The site on this Enterococcus HAD superfamily hydrolase poses a mixed chemical problem: a small hydrophobic patch lies among charged side chains and polar loops. A binder has to cover the patch while accommodating neighbors that are costly to take out of water. Here the binder is a nanobody. All structures and all shifts in binding are computed, and none has been checked by experiment.

Target sequence: MIEMVIFDMDGLLLDSEQMYQRGWLKVAKNHGISLTEADMRGWSGQSASQTMAKLANHFGSKEIVEEMKAEREVFIADELARGALKLKPYAKETLAKVREKNLYCGLATSTLKKRGQMYLDYFDLAPFFDAITFGDDVKELKPDPEIYLATAAKVKANPKYTLAAEDSLTGAKAAMQAGMNVVLIPDQSLPANHRDPAEIGLTPFLQGTSLKVLLDFLKTL

Starting nanobody: QWQLVESGGGLVQAGGSLRLSCTASGFTLSDYTMGWYRQTAGNEREWVAFIFVGGGTVYADSVKGRFTISRDNAKNTVYLQMNSLKPEDTAVYYCAATRPRRRSTSWGQGTPVTVSS

The two are predicted to dock like this:
């Protein structure tokens, strides 16, 4: 029987992916560098370091990209301070339902601890979670299953009886390779980036356009 | 046997305040995650707030900043302080106790709250 639910953060609990793209566009413009949404369309679901590698190839200098990364962190902090970042629909209700059903609740995010903790503090989400694993807590990033396995191990949950909620095929592959049941909720803020899960051999346990699909499933337990 | 008894509901004008109480018997409520839910006619129960064993609190967005959950371990009681009440807060309010790794939630019988415009 299901004993744990593990959530991704960006693009699943947080409506953050468009903000991240706006950050790159703004910082590229400030450096006089051409970058468009079309250029970034293939970057969905990748880690910040994978995106940085693609930016470095595009702009020809890793040093410039490191400056741009630092500037984007300022942009992100400013957006949060203005209240521009929102939770995805049903985020808190779904987290509450996991706790109501007496399941373990986990967070597995490629986001580094400093930023991840800032988000958890801002939205008051940390008390929901029994286990939290950030990107800098693991050696291998998604699609490697390490982050999901590490999160389940913190509460000794069996991956076979764990749901993993993801917005991207990169994250879904990590969860699938961990032996978990994937709930796939493609990020509706990035509709051009949606891909067929069959491309990675995945048949999702649930699929839908919002966390409501998971919330409704949890009600049946 | 476990019991949860809610009290403090009633009729109140919009902008007013109420304090709900939920007293536990048969168990020590501080060992459990305690919560408040509410239900309007024809709808499912809606989560309002939790207070976790370690004292952390979380709130539904619709009530954050207006409602405060707290507990008094000596009285084995959990509270919901409801300020700046709105007509959409009208509901039957239920106290709940949840247990980690168990599939059951214990519920009280509910206390009705009506907020008139």
């Amino acid at each position: 029987m299901i004993e744990m639910v593990i959530f991704d953060m960006d693009g699943l609990l947080l409506d953050s992916e468009q903000m991240y793209q706006r950050g790159w566009l703004k910082v590229a413009k400030n450096h006089g560098i051409s970058l468009t949404e079309a250029d970034m369309r293939g970057w969905s679901g990748q880690s910040a370091s994978q995106t940085m590698a693609k930016l470095a190839n595009h702009f020809g200098s890793k040093e410039i990209v490191e400056e741009m990364k630092a500037e984007r962190e300022v942009f992100i902090a400013d957006e949060l301070a203005r209240g521009a970042l929102k939770l995805k629909p049903y985020a808190k209700e779904t987290l509450a339902k996991v706790r109501e059903k007496n399941l373990y609740c986990g967070l597995a995010t490629s986001t580094l601890k400093k930023r991840g903790q800032m988000y958890l503090d801002y939205f008051d989400l940390a008390p929901f979670f029994d286990a939290i694993t950030f990107g800098d807590d693991v050696k291998e990033l998604k699609p490697d299953p390490e982050i999901y396995l590490a999160t389940a191990a913190k509460v000794k949950a069996n991956p076979k009886y764990t749901l993993a909620a993801e917005d991207s095929l990169t994250g879904a592959k990590a969860a699938m390779q961990a032996g978990m049941n994937v709930v796939l909720i493609p990020d509706q803020s990035l509709p051009a980036n949606h891909r067929d899960p069959a491309e990675i051999g995945l048949t999702p346990f649930l699929q839908g356009t919002s966390l409501k699909v998971l919330l409704d499933f949890l009600k049946t337990l | 046997q476990w019991q949860l008894v809610e009290s403090g509901g009633g009729l109140v004008q919009a902008g007013g305040s109420l304090r709900l109480s939920c007293t536990a018997s048969g168990f020590t409520l501080s060992d459990y995650t305690m919560g408040w839910y509410r239900q309007t006619a024809g709808n499912e129960r809606e989560w309002v707030a939790f207070i976790f064993v370690g004292g952390g609190t979380v709130y539904a967005d619709s009530v954050k900043g207006r409602f405060t959950i707290s507990r008094d371990n000596a009285k084995n009681t959990v509270y919901l302080q409801m300020n700046s009440l709105k007509p959409e807060d009208t509901a039957v309010y239920y106290c709940a106790a949840t247990r980690p790794r168990r599939r059951s939630t214990s519920w009280g019988q509910g206390t009705p709250v009506t907020v008139s415009s």

Residues are numbered sequentially along each chain, not by an antibody scheme. In the starting model, binder Trp47, Phe50, Phe52 and Val58 cover a surface made of target Ala96, Arg99, Pro127 and Phe128, while CDR3 runs past target Glu100, Asn102 and Tyr104. Each mutant is compared with the parent sequence, meaning the best design so far.

## Mutant 1: F52R+V58M

With F52R+V58M in CDR2, predicted affinity is far lower. In the parent sequence both residues rest on target Pro127 and Phe128, and binder Phe52 also meets target Arg99. The mutant cannot be placed reliably, so its contacts are unknown. Added charge or a longer, flexible chain could disturb this patch, but the two effects cannot be separated.

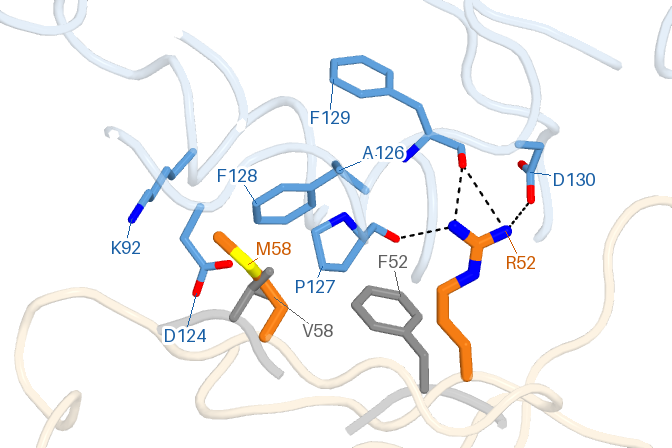
F52R+V58M near target Pro127, Phe128 and Asp130, with old side chains in gray, new ones in orange and target residues in blue. The close-ups each come from a single predicted structure, whose polar contacts are dashed; some don't hold up in repeat predictions, and the text doesn't count them.

## Mutant 2: G56A

G56A is favored by the calculation. This CDR2 glycine has no consistent contact with the target, whereas alanine reaches target Pro127. The added methyl group probably extends the hydrophobic cover while demanding little room. G56A becomes part of the parent sequence.

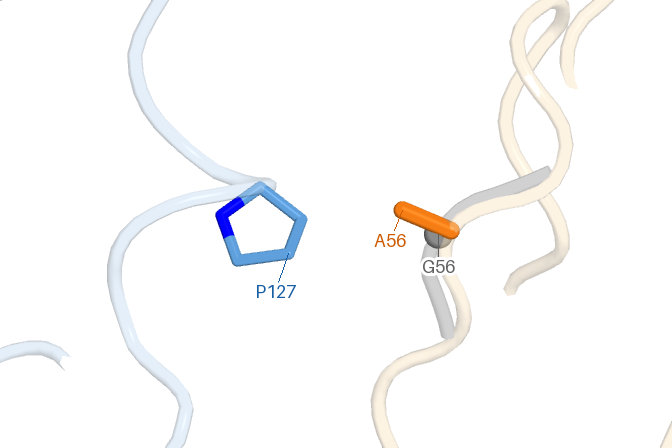
G56A beside target Pro127.

## Mutant 3: V58W+R101K

The V58W+R101K mutant is predicted to bind far more weakly. Binder Val58 lies against target Pro127 and Phe128, while Arg101 of CDR3 has no stable partner in the current parent's model. No dependable complex emerges for the mutant. Crowding by the large indole is a plausible cause, although the lysine may contribute.

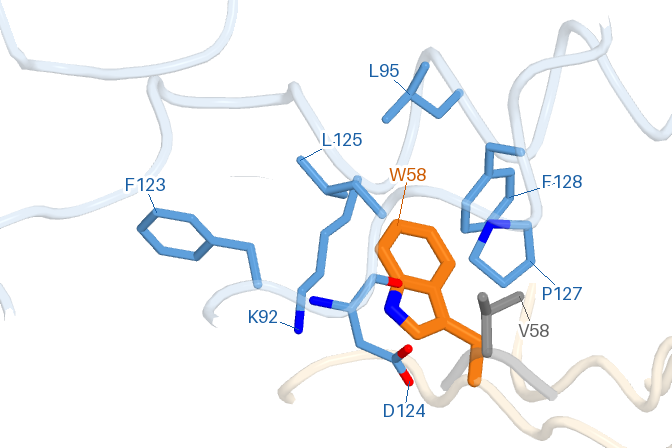
V58W with target Leu95, Phe123, Pro127 and Phe128.

## Mutant 4: T98R

T98R, in CDR3, is strongly disfavored by the calculation. The threonine only grazes target Arg99, Glu100 and Asn102. Arginine might seem a natural partner for that glutamate, yet the binding mode becomes uncertain. Its length, or its charge so near target Arg99, may be the difficulty.

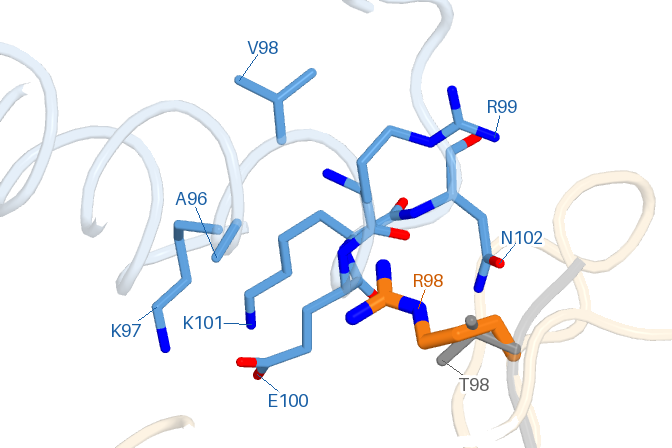
T98R laid onto the parent's pose, near target Arg99, Glu100 and Asn102.

## Mutant 5: F52Y+T98S

Combining F52Y+T98S makes predicted affinity much lower. Binder Phe52 ordinarily sits against target Arg99 and Pro127, and binder Thr98 makes only glancing contact. One change adds a hydroxyl to the ring and the other removes a methyl group. Without a trustworthy model of the mutant, this pair alone cannot show which matters.

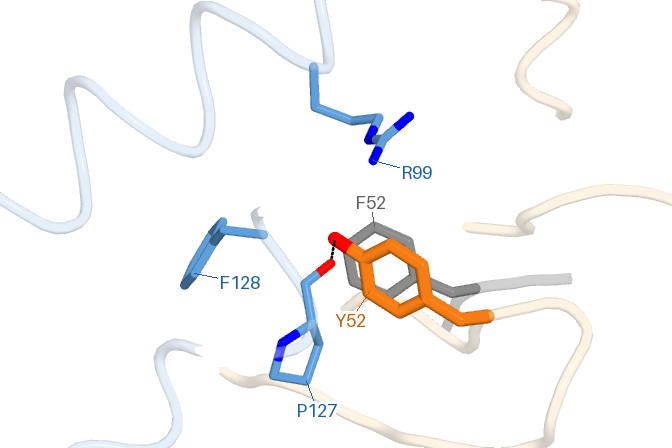
F52Y with target Arg99, Pro127 and Phe128.

## Mutant 6: T98K+P100K

The CDR3 pair T98K+P100K is predicted to bind much more weakly. Both original residues touch the target only lightly. Binder Lys98 now lies against target Glu100 and hydrogen-bonds to its backbone, and binder Lys100 meets target Tyr104. Elsewhere, however, binder Tyr37 loses its hydrogen bond to target Glu100, and binder Phe52 leaves target Arg99. Those losses, the added charge or the removal of a rigid proline may outweigh the new contacts.

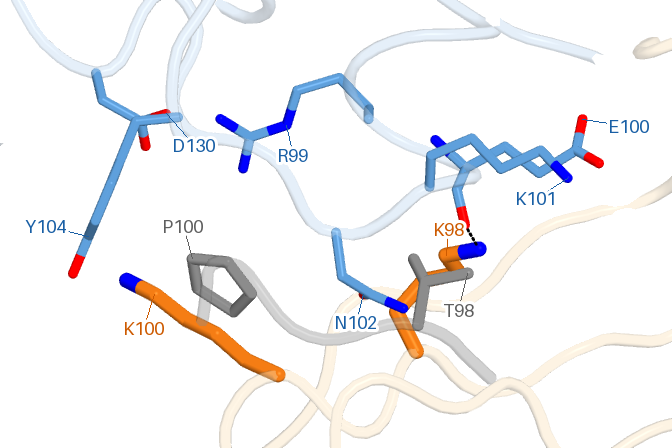
T98K+P100K near target Arg99, Glu100, Asn102 and Tyr104.

## Mutant 7: F52G

Predicted affinity falls sharply with F52G. Glycine removes the whole CDR2 side chain that covers target Arg99 and Pro127, and the calculation finds no convincing arrangement of the two proteins. Since this is a single change, it suggests that the ring helps anchor the interface.

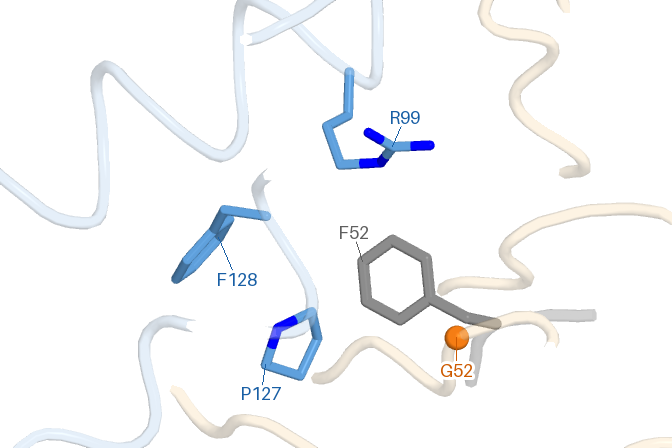
F52G with target Arg99, Pro127 and Phe128.

## Mutant 8: F50E+R99Y

The calculation heavily disfavors F50E+R99Y. In the parent sequence, Phe50 of CDR2 contacts target Ala96 and Arg99, and the binder's own Arg99, in CDR3, hydrogen-bonds through its backbone to target Asn102. The mutant's contacts cannot be assigned. Burying a carboxylate in place of a ring is likely to be costly, but neither change is isolated.

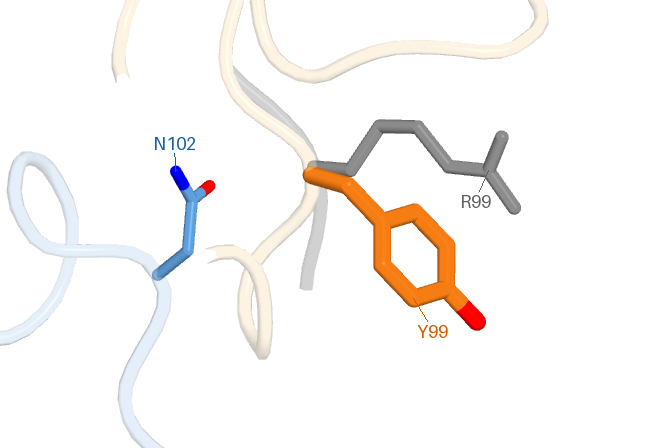
R99Y laid onto the parent's pose, beside target Asn102.

## Mutant 9: V58I

V58I is predicted to bind far more weakly. Isoleucine is only one carbon larger than the valine that fits against target Pro127 and Phe128, yet the nanobody no longer docks reliably. A tight size limit is a reasonable inference, and agrees with the mutants carrying methionine or tryptophan here.

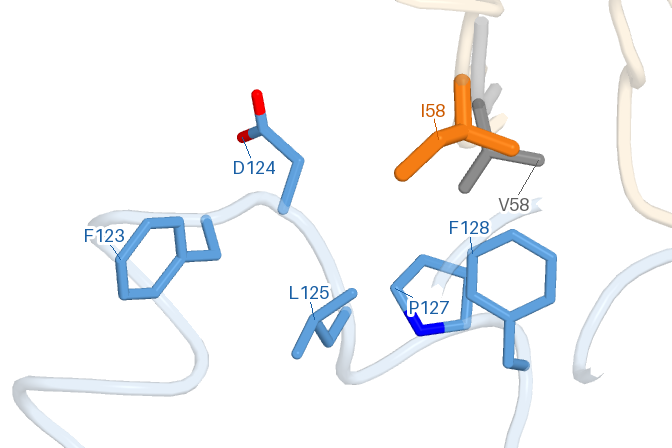
V58I with target Asp124, Pro127 and Phe128.

## Mutant 10: F52L

For F52L, predicted affinity is much lower. Leucine keeps this CDR2 position hydrophobic, but yields no credible complex. The flat phenylalanine ring may fit against target Arg99 and Pro127 in a way that a branched aliphatic chain cannot.

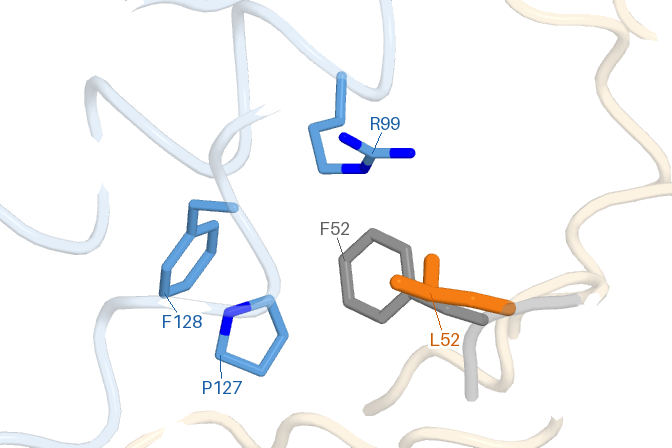
F52L with target Arg99, Pro127 and Phe128.

## Mutant 11: R99N+R103L

R99N+R103L, in CDR3, leaves predicted affinity essentially unchanged. Binder Asn99 keeps the backbone hydrogen bond to target Asn102, and binder Leu103 skims that residue as the arginine did. Binder Thr33 and Thr98 settle against target Arg99, and Thr98 also against target Glu100, while binder Tyr37 loses its hydrogen bond. Neither replaced arginine appears essential, but the parent sequence stays as it is.

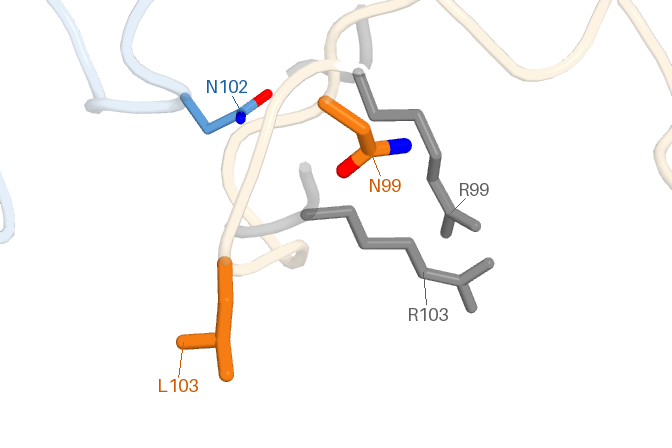
R99N+R103L around target Asn102.

## Mutant 12: V58W+T105S

V58W+T105S is disfavored by a wide margin in the calculation. Binder Val58 contacts target Pro127 and Phe128, and Thr105 of CDR3 hydrogen-bonds to the backbone of target Glu100. Serine could in principle keep that bond, which casts suspicion on the bulky tryptophan. The mutant's geometry is too uncertain to confirm this.

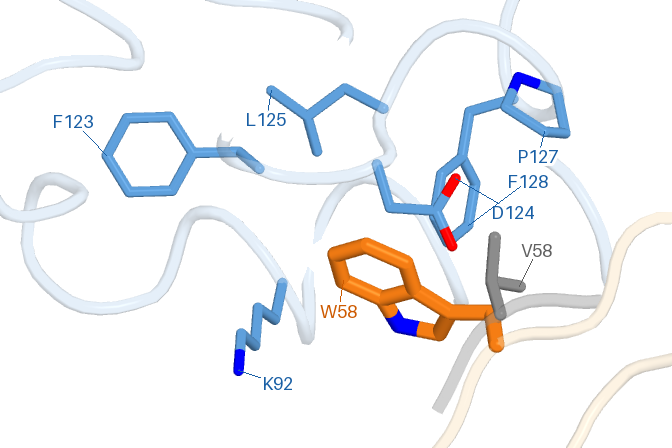
V58W with target Lys92, Asp124, Pro127 and Phe128.

## Mutant 13: R102S+S104N

With R102S+S104N in CDR3, the nanobody is predicted to bind far more tightly. Binder Arg102 has no lasting contact, whereas Ser102 nestles against target Asn102. Binder position 104 only brushes that asparagine, before and after. Replacing a long, unpaired cation may let the loop seat better, though neither change can take sole credit. The shifts at binder Thr33, Thr98 and Tyr37 seen in mutant 11 recur, so they cannot by themselves explain the gain. Both changes join G56A in the parent sequence.

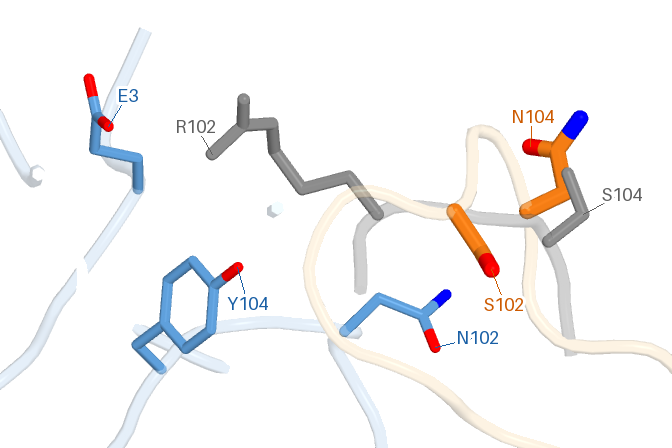
R102S+S104N with target Glu3, Asn102 and Tyr104.

## Mutant 14: T98S

T98S is about neutral in the calculation. The parent's threonine rests on target Arg99 and Glu100, and serine keeps the glutamate contact while hydrogen-bonding to the arginine's backbone. Binder Thr33 also gains a hydrogen bond to target Arg99. Either small hydroxyl residue seems to fit, which points toward F52Y as the problem in mutant 5, albeit in a different background. T98S is not carried forward.

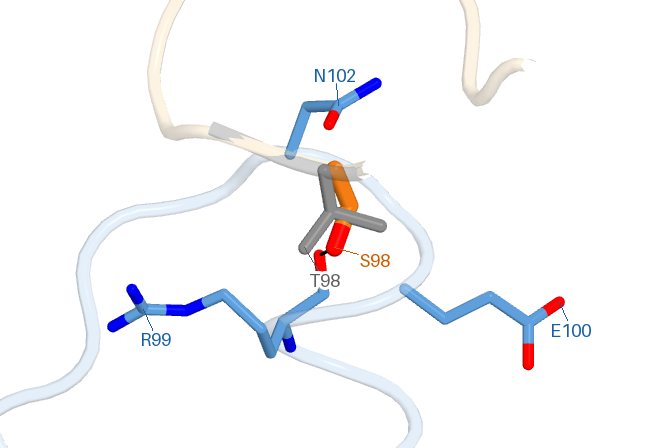
T98S with target Arg99, Glu100 and Asn102.

## Mutant 15: F52R

On its own, F52R gives far lower predicted affinity. The phenylalanine contacts target Arg99, Pro127 and Phe128. Arginine still touches Pro127, hydrogen-bonds to the backbone of target Pro127 and Phe129, and forms a salt bridge with target Asp130, but it also brings positive charge close to target Arg99. The nanobody shifts, so that binder Tyr59 loses its backbone hydrogen bond to target Lys92 and binder Lys64 moves away from that like charge. Repulsion and lost aromatic packing probably cost more than the new polar contacts return.

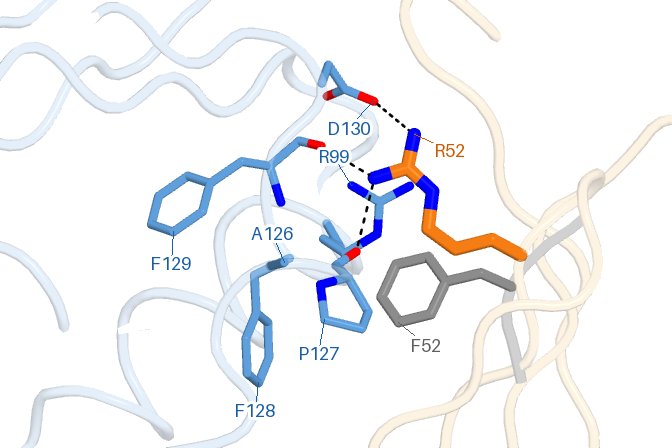
F52R with target Arg99, Pro127, Phe129 and Asp130.

The best design overall is G56A+R102S+S104N, which has a confidently modelled interface and is predicted to bind far more tightly than the start.

Final sequence: QWQLVESGGGLVQAGGSLRLSCTASGFTLSDYTMGWYRQTAGNEREWVAFIFVGGATVYADSVKGRFTISRDNAKNTVYLQMNSLKPEDTAVYYCAATRPRSRNTSWGQGTPVTVSS

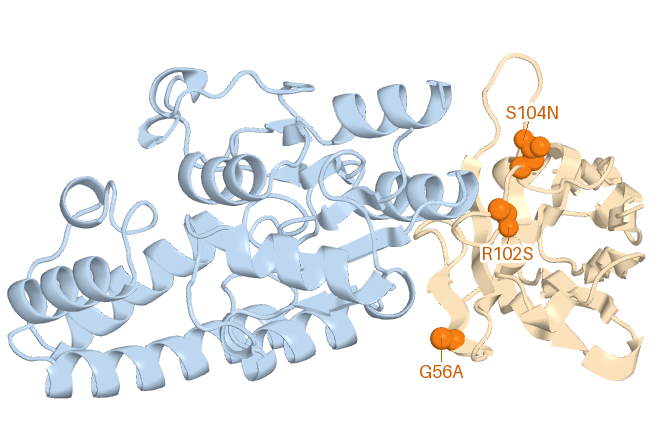
The final complex, with the target in pale blue, the binder in pale orange and the side chains of G56A+R102S+S104N as orange spheres.

The predictions favor a close hydrophobic fit over target Ala96, Arg99, Pro127 and Phe128. The binder supplies it with aromatic rings at 47 and 50, phenylalanine at 52, a small alanine at 56 and nothing larger than valine at 58. Around this core, binder Glu44, Asp61 and Lys64 form modelled salt bridges with target Lys219, Lys92 and Asp124, respectively, although no mutant tests them.

In CDR3, the predictions favor compact polar residues near target Glu100 and Asn102: threonine or serine at 98, and serine at 102 together with asparagine at 104. In the final model, binder Thr105 hydrogen-bonds to both of those target residues, and binder Arg101 reaches target Glu3 and Tyr104. The calculations argue against charge or extra bulk at the core positions 50, 52 and 58, against long cations at 98, and against trading the existing aromatic packing for new polar contacts.